Design review of a nanobody against a Bacillota Se/S carrier-like protein

The target was the putative Se/S carrier protein-like domain-containing protein from Bacillota.

Target sequence: MDESNIEKQKDFYILFHNYTEGLKLEALLKQNKIKYVISPTPRKLSSFCGMSIKYQKKDEERIAVLVKEHDIKIEGFFGI

Starting nanobody, numbered sequentially rather than by an antibody scheme: AVQLQASGGGFVQPGGSLRLSCAASGFVFDYFVMGWFRQAPGKEREFVSYITASRGNTYYADSVKGRFTISRDNSKNTVYLQMNSLRAEDTATYYCAKAGGSLDLRRPEEYDYWGQGTQVTVSS

Predicted complex (target, then binder):
């Protein structure tokens, strides 16, 4: 019971190096019909850019494959 | 399926060295924090070190700073732990792990996949 309150409430963000890489990532996610939200980067995460992409954990591996295939420069995938 | 295969453990005298390897598969290794933890019999799993994804920044437990070095080779999907100046207190099973969380990477709860471990025994 207690397990479901804490671990299931993490939000997941992709941080990118700059606005250009963010635009490439957004276009790629749209093309592949992957749900995402443009979001201010949470204060707890260090970032070069104040904006990030919030995504659903279930899509993480799929996004990682796409990002690598298209050589999009990201800082990584962050759960908080 | 995510798999983490730790190796390189063994018997070593105090002051000796070992290099642990953790081969990863089933995910895009490049983008995830990797960590090393250890567990001695009867004790809780203890943080040793982690290395961040794109920047490769390294962090260590105080007990191993200056003696252990974590590194990664993204072309081989492998994370390493070079252990120098080993002590009896370092005797443990060493586990590599893939992070799922990002805020307190010293906590085992931030890691969602774990290797089977490799035994390190320092002196008898």
């Amino acid at each position: 019971m207690d397990e479901s309150n804490i671990e299931k409430q993490k939000d997941f963000y992709i941080l990118f190096h700059n606005y250009t890489e963010g635009l490439k990532l957004e276009a790629l996610l749209k093309q592949n019909k992957i749900k995402y939200v443009i979001s201010p980067t949470p204060r707890k995460l260090s970032s070069f850019c104040g904006m990030s992409i919030k995504y659903q954990k279930k899509d993480e591996e799929r996004i990682a494959v796409l990002v690598k295939e298209h050589d999009i420069k990201i800082e990584g995938f962050f759960g908080i | 399926a995510v798999q983490l295969q730790a190796s390189g453990g063994g018997f070593v005298q105090p002051g000796g060295s070992l290099r642990l390897s953790c081969a990863a598969s089933g995910f895009v290794f490049d983008y995830f924090v990797m960590g090393w933890f250890r567990q001695a019999p009867g004790k809780e799993r203890e943080f040793v070190s982690y290395i961040t994804a794109s920047r490769g920044n390294t962090y260590y437990a105080d007990s191993v700073k200056g003696r252990f070095t974590i590194s990664r080779d993204n072309s081989k999907n492998t994370v390493y732990l070079q252990m120098n100046s080993l002590r009896a207190e370092d005797t443990a099973t060493y586990y590599c792990a893939k992070a799922g969380g990002s805020l307190d990477l010293r906590r085992p709860e931030e890691y969602d996949y774990w290797g089977q471990g490799t035994q390190v025994t320092v002196s008898s």

Every structure and change in binding described here was predicted, and none was measured.

Round 1 made Y31→S in the nanobody's CDR1. The variant was predicted to bind much less tightly than the parent sequence, meaning the best design so far. Y31 had packed against target A64, V67, K68, I74 and F77, and with serine no reliable binding pose emerged. A small polar side chain probably could not cover this largely hydrophobic patch, and Y31 stayed.

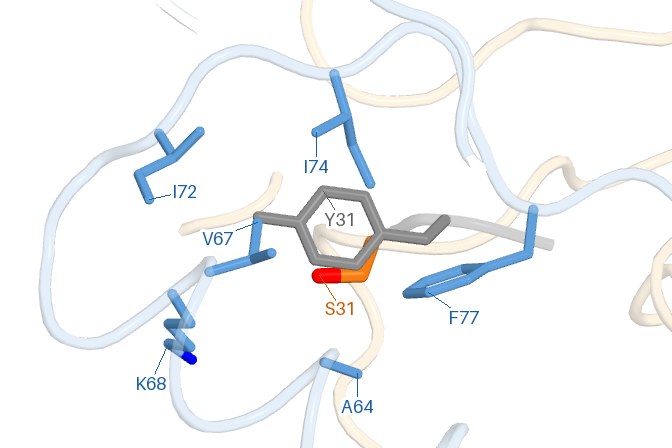
Y31→S is shown beside target A64, V67, K68, I74 and F77, with the old side chain gray, the new one orange and target residues blue. Each close-up shows one of several predicted models, with close polar atoms joined by dashes; the text goes by what most predictions agree on, which may be fewer bonds.

Round 2 paired S54→A in CDR2 with G100→F in CDR3. This variant was expected to bind better and became the parent sequence. A54 gave up serine's hydrogen bond to target E75 but still rested against it. G100 had only grazed target F12, K57 and G79, whereas F100 packed against K10 and F12. The added aromatic surface was a plausible source of the gain, although neither mutation was tested alone.

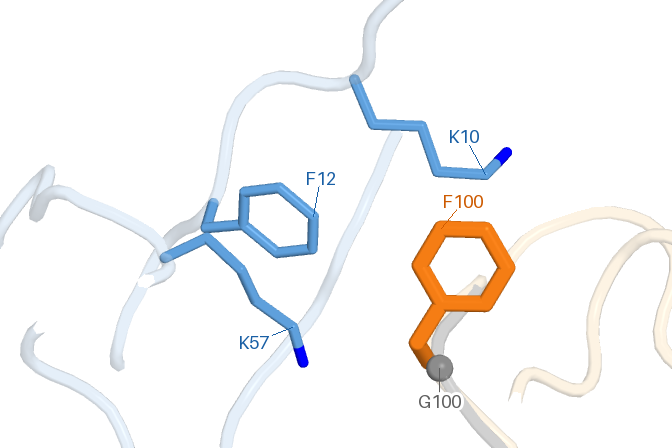
G100→F is shown beside target K10, F12 and K57.

Round 3 made S102→I in CDR3. Its predicted binding fell far short of the parent sequence's. Isoleucine kept the contact with target F78 and the backbone pairing with G79, and also reached L45 and I80, but lost serine's side-chain hydrogen bond to the G79 backbone. A small polar residue may have suited this strand edge better than a bulky branched one, and S102 was retained.

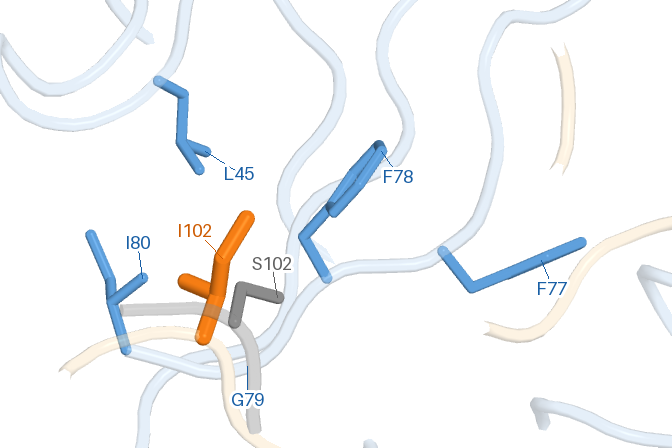
S102→I is shown beside target L45, F78, G79 and I80.

Round 4 tried Y31→V, which seemed to hurt predicted binding badly and was dropped. The tyrosine's contacts between the target's helix and strand gave way to a complex that could not be modelled with confidence. Since valine and serine both failed, the site appeared to need the ring's reach as well as hydrophobic character.

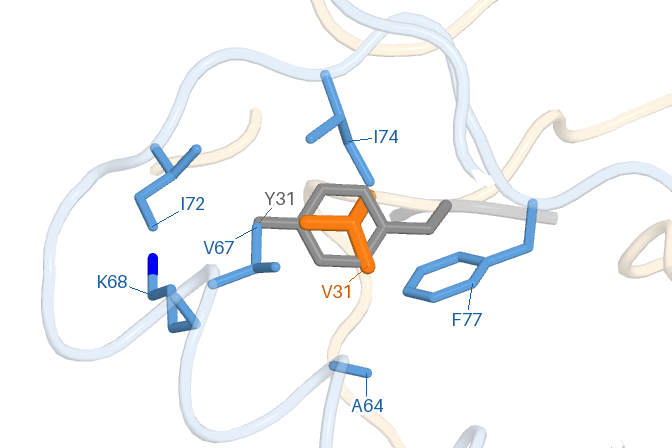
Y31→V is shown beside target A64, V67, K68, I74 and F77.

Round 5 made D30→Y in CDR1. The complex was computed to be much weaker than that of the parent sequence. D30 had formed a salt bridge with target K68, and the variant had no dependable pose. Losing the charge pair or adding bulk could each have been responsible, and D30 stayed.

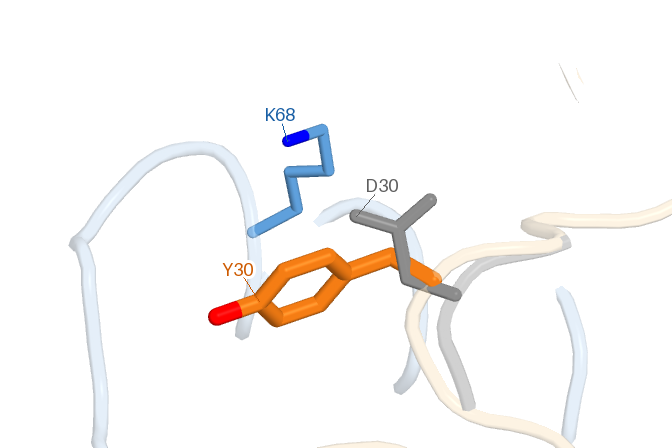
D30→Y is shown beside target K68.

Round 6 tested E110→Y in CDR3, and the variant was expected to bind far worse. The salt bridge with target K10 was replaced by packing against E7 and Q9 and a hydrogen bond to the E7 backbone, while binder F100 also picked up Q9. These additions apparently did not make up for the lost charge pair, so E110 remained.

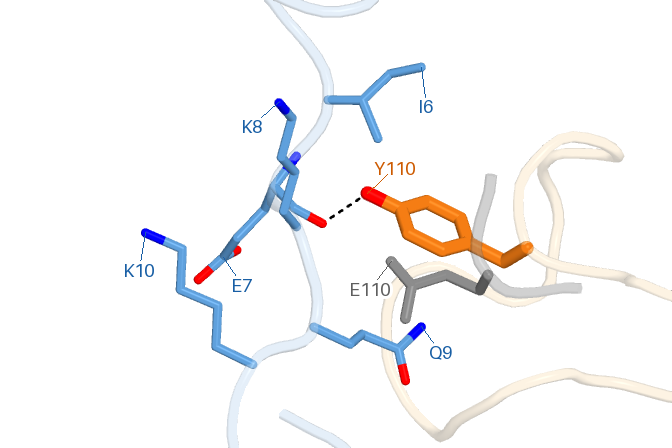
E110→Y is shown beside target E7, Q9 and K10.

Round 7 combined F27→Y in CDR1 with the reversion F100→G. In modelled binding, the pair greatly underperformed the parent sequence and was discarded. Either ring at binder position 27 only brushed target E61, while glycine surrendered the packing against target K10 and F12. This again pointed toward F100, though a cost from Y27 could not be excluded.

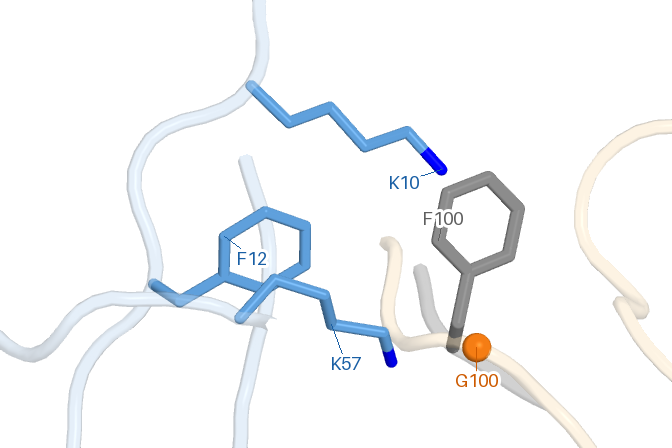
F100→G is shown beside target K10, F12 and K57.

Round 8 made V28→Y in CDR1, which appeared to damage predicted binding severely. V28 had lain against A64, V65 and K68 on the target's helix, and tyrosine yielded no trustworthy pose. The ring was probably too large for that close fit, and valine was kept.

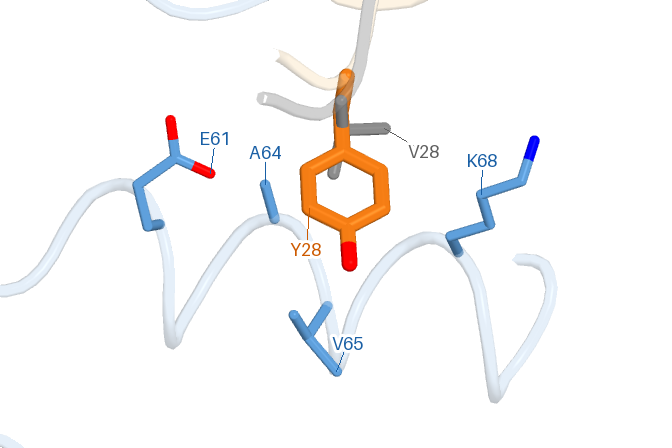
V28→Y is shown beside target E61, A64, V65 and K68.

Round 9 made L103→D in CDR3. The complex was predicted to be tighter than that of the parent sequence, and the mutation was carried forward. Leucine had packed against target K44 and I80. Aspartate kept the I80 contact and formed salt bridges with K10 and K44, suggesting that this lysine-flanked site rewarded negative charge over hydrophobic bulk.

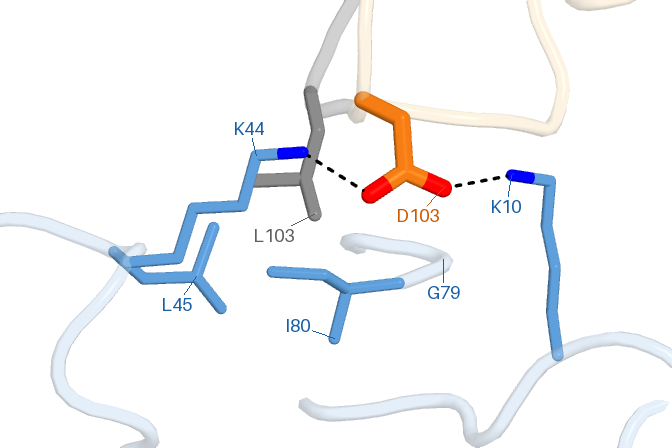
L103→D is shown beside target K10, K44 and I80.

Round 10 tried A53→P in CDR2. The variant was expected to bind better and became the parent sequence. Alanine had scarcely reached target E75, whereas proline packed against F78. Binder Y31 and F100 gained backbone hydrogen bonds with target F77 and G79, respectively, and binder R55 settled against E75, although S102 lost its side-chain bond to G79. Proline may have steadied the loop and seated the nanobody better along the target's strand.

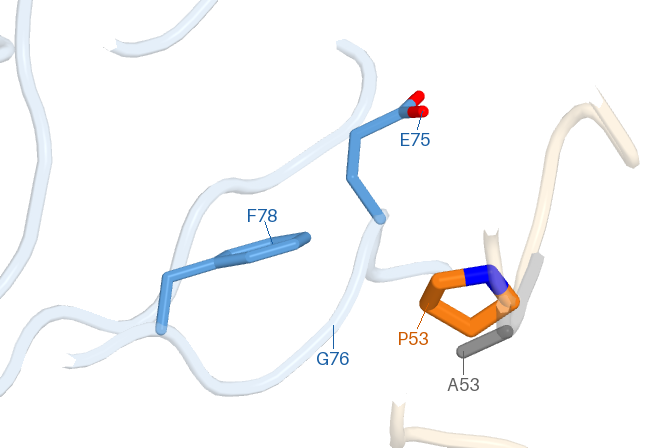
A53→P is shown beside target E75, G76 and F78.

Round 11 combined F100→D with S102→T. Predicted binding trailed the parent sequence's by a wide margin, and neither was kept. D100 still touched target F12 and gained a salt bridge with K57, but lost the ring's packing against I6 and K10. T102 kept serine's contacts and added a hydrogen bond to the target's G79 backbone, while binder R55 lost its packing against E75. This round alone could not divide the blame.

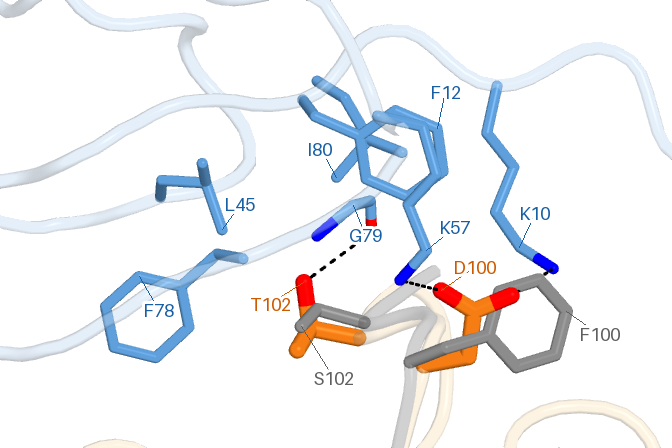
F100→D and S102→T are shown beside target K10, F12, K57, F78 and G79.

Round 12 made P53→N, which seemed to hurt modelled binding greatly. Asparagine traded the packing against target F78 for a hydrogen bond to the E75 backbone. Binder Y31 lost its backbone pairing with F77, and R55 no longer packed against target F48 or E75. These wider losses supported the idea that proline positioned other residues, and P53 stayed.

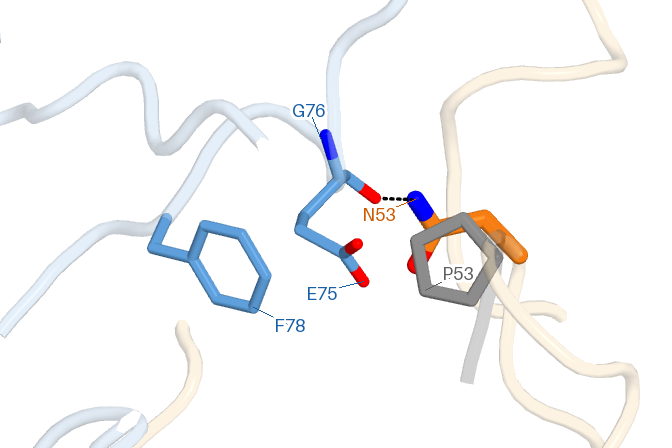
P53→N is shown beside target E75, G76 and F78.

Round 13 tested D103→G. The variant was computed to bind much less tightly than the parent sequence and was rejected. Glycine lost the salt bridges with target K10 and K44 and the contact with I80, leaving only a glancing approach to G79. It may also have loosened CDR3.

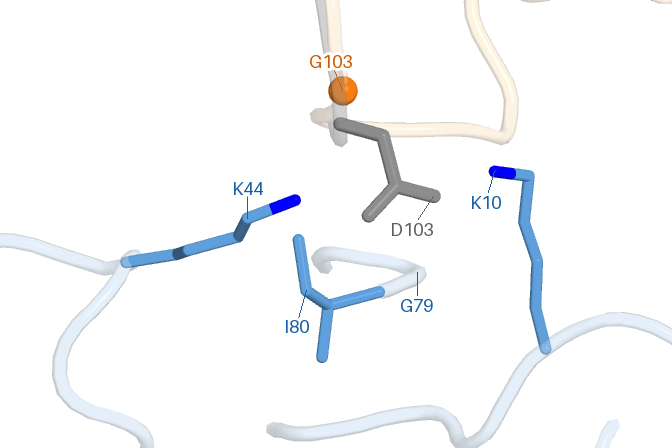
D103→G is shown beside target K10, K44, G79 and I80.

Round 14 made the reversion D103→L, and the variant was expected to bind far worse. Leucine packed against target K44 and I80 but could not form the salt bridges. As with glycine, binder S102 regained its side-chain bond to G79 and R55 lost its packing against E75. Filling the space seemed no substitute for charge, so D103 stayed.

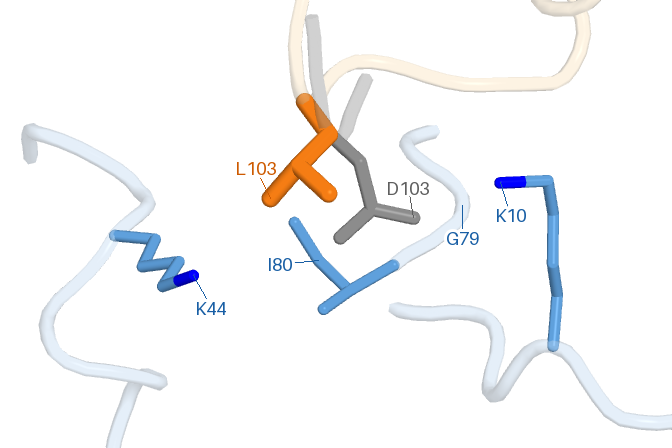
D103→L is shown beside target K10, K44 and I80.

Round 15 paired Y31→F with D103→L. The variant's predicted binding was far below the parent sequence's, and both mutations were dropped. F31 kept the ring's packing and the backbone pairing with target F77 but lost the hydrogen bond to the K68 backbone, while L103 again lacked the salt bridges. Because D103→L had been very costly alone, the value of the tyrosine hydroxyl remained unresolved.

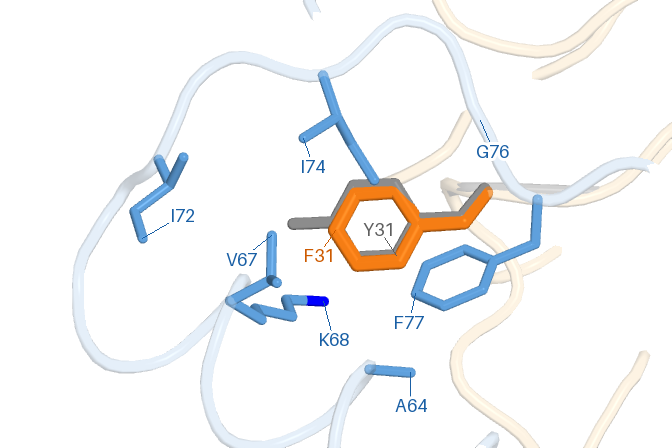
Y31→F is shown beside target A64, V67, K68, I74 and F77.

Round 16 tried F100→D alone, which seemed to hurt predicted binding and was not kept. Aspartate formed a salt bridge with target K10 in place of the packing against I6, K10 and F12. Binder D103 lost its contacts with K10 and I80, as though the aspartates competed for the lysine, and Y31 lost its bond to the K68 backbone. The decline was milder than in round 11, hinting that T102 had added a cost of its own.

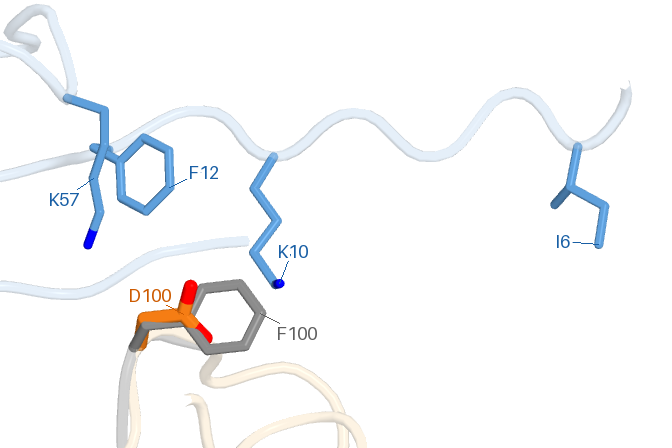
F100→D is shown beside target I6, K10, F12 and K57.

Round 17 made A54→R. The complex was predicted to be about as tight as that of the parent sequence, so A54 remained. R54 still packed against target E75, which gained a contact with binder P53 and hydrogen bonds from the backbones of R54 and R55. However, R55 lost its salt bridge with E75, and Y31 its bond to the target's K68 backbone. The gains and losses apparently cancelled.

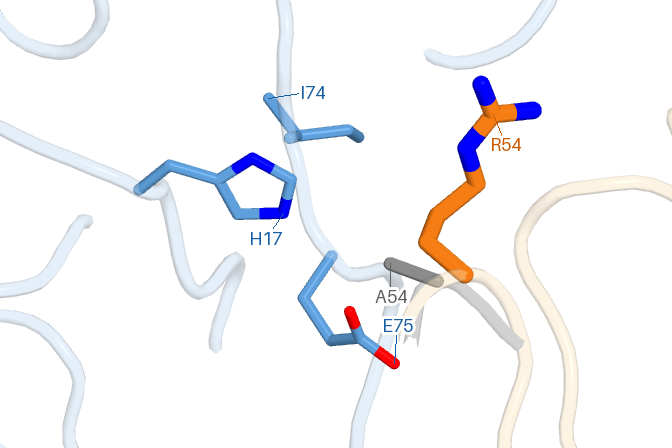
A54→R is shown beside target H17, I74 and E75.

Round 18 tested D112→E in CDR3. The variant was expected to bind about equally well and was not adopted. D112 by then made only slight contact with target K57, whereas the longer glutamate formed a salt bridge with it, and binder K98 gained one with target E60. E112 also came close to E60, and that repulsion may have offset the benefit.

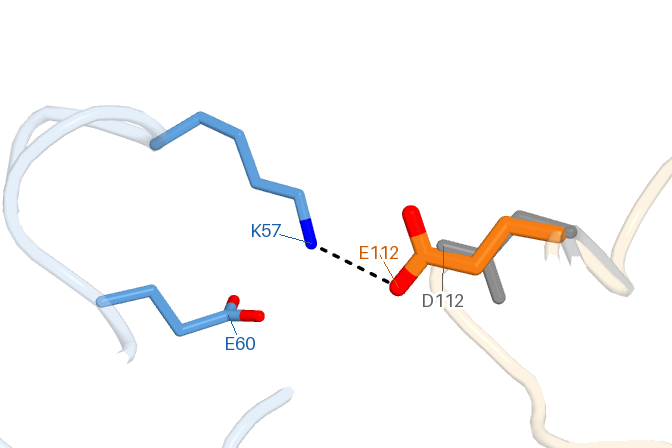
D112→E is shown beside target K57 and E60.

Round 19 made D103→I. In computed binding, it greatly underperformed the parent sequence and was discarded. Like leucine, isoleucine packed against target K44 and I80 without salt bridges, and binder S102 and R55 changed contacts in the same way. This strengthened the inference that position 103 needed its charge.

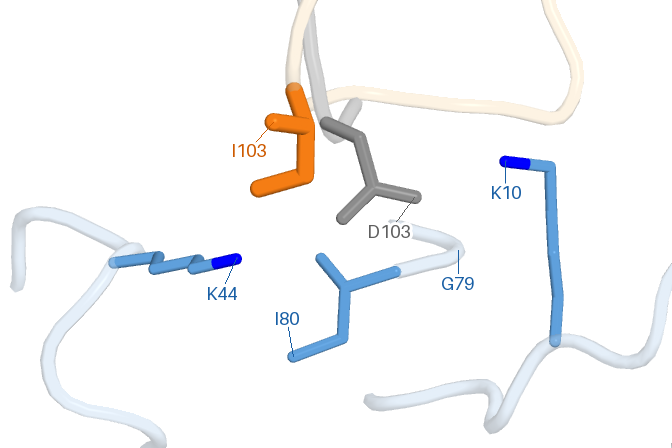
D103→I is shown beside target K10, K44 and I80.

The best design was the one from round 10, carrying A53→P, S54→A, G100→F and L103→D. It was predicted to bind far better than the starting nanobody, and its interface was modelled with confidence.

Final sequence: AVQLQASGGGFVQPGGSLRLSCAASGFVFDYFVMGWFRQAPGKEREFVSYITPARGNTYYADSVKGRFTISRDNSKNTVYLQMNSLRAEDTATYYCAKAFGSDDLRRPEEYDYWGQGTQVTVSS

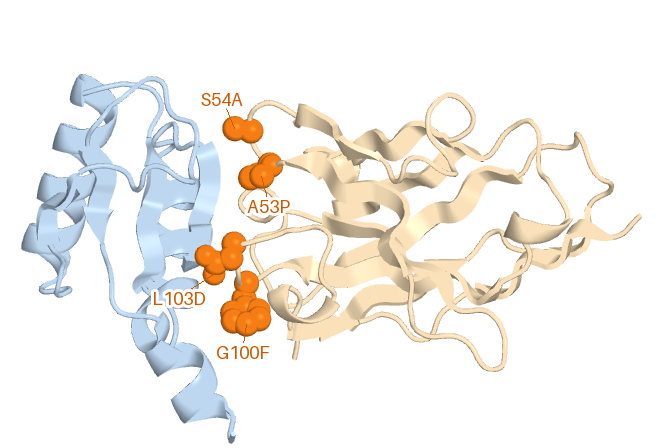
The whole final complex is shown with the target pale blue, the binder pale orange and the side chains that differ from the start as orange spheres.

The predictions favored a binder that held the target's helix around A64 to K68 with CDR1 while pairing its backbone with the strand at F77 and G79. In CDR1, this meant a compact hydrophobic residue at 28, an acid at 30 facing target K68, and an aromatic ring at 31, with tyrosine the best supported. In CDR2, they favored proline at 53 against target F78, while 54 accepted alanine or arginine. In CDR3, they favored phenylalanine at 100 against target I6, K10 and F12, a small serine at 102, and acids at 103 and 110 facing target K10, with 103 also reaching K44. Either acid served at 112.

The predictions argued against tyrosine at binder positions 28, 30 or 110, small side chains at 31, asparagine at 53, aspartate at 100, branched residues at 102 and uncharged residues at 103. Extra contacts generally did not improve predicted binding when they came at the expense of an existing salt bridge or a well-placed ring.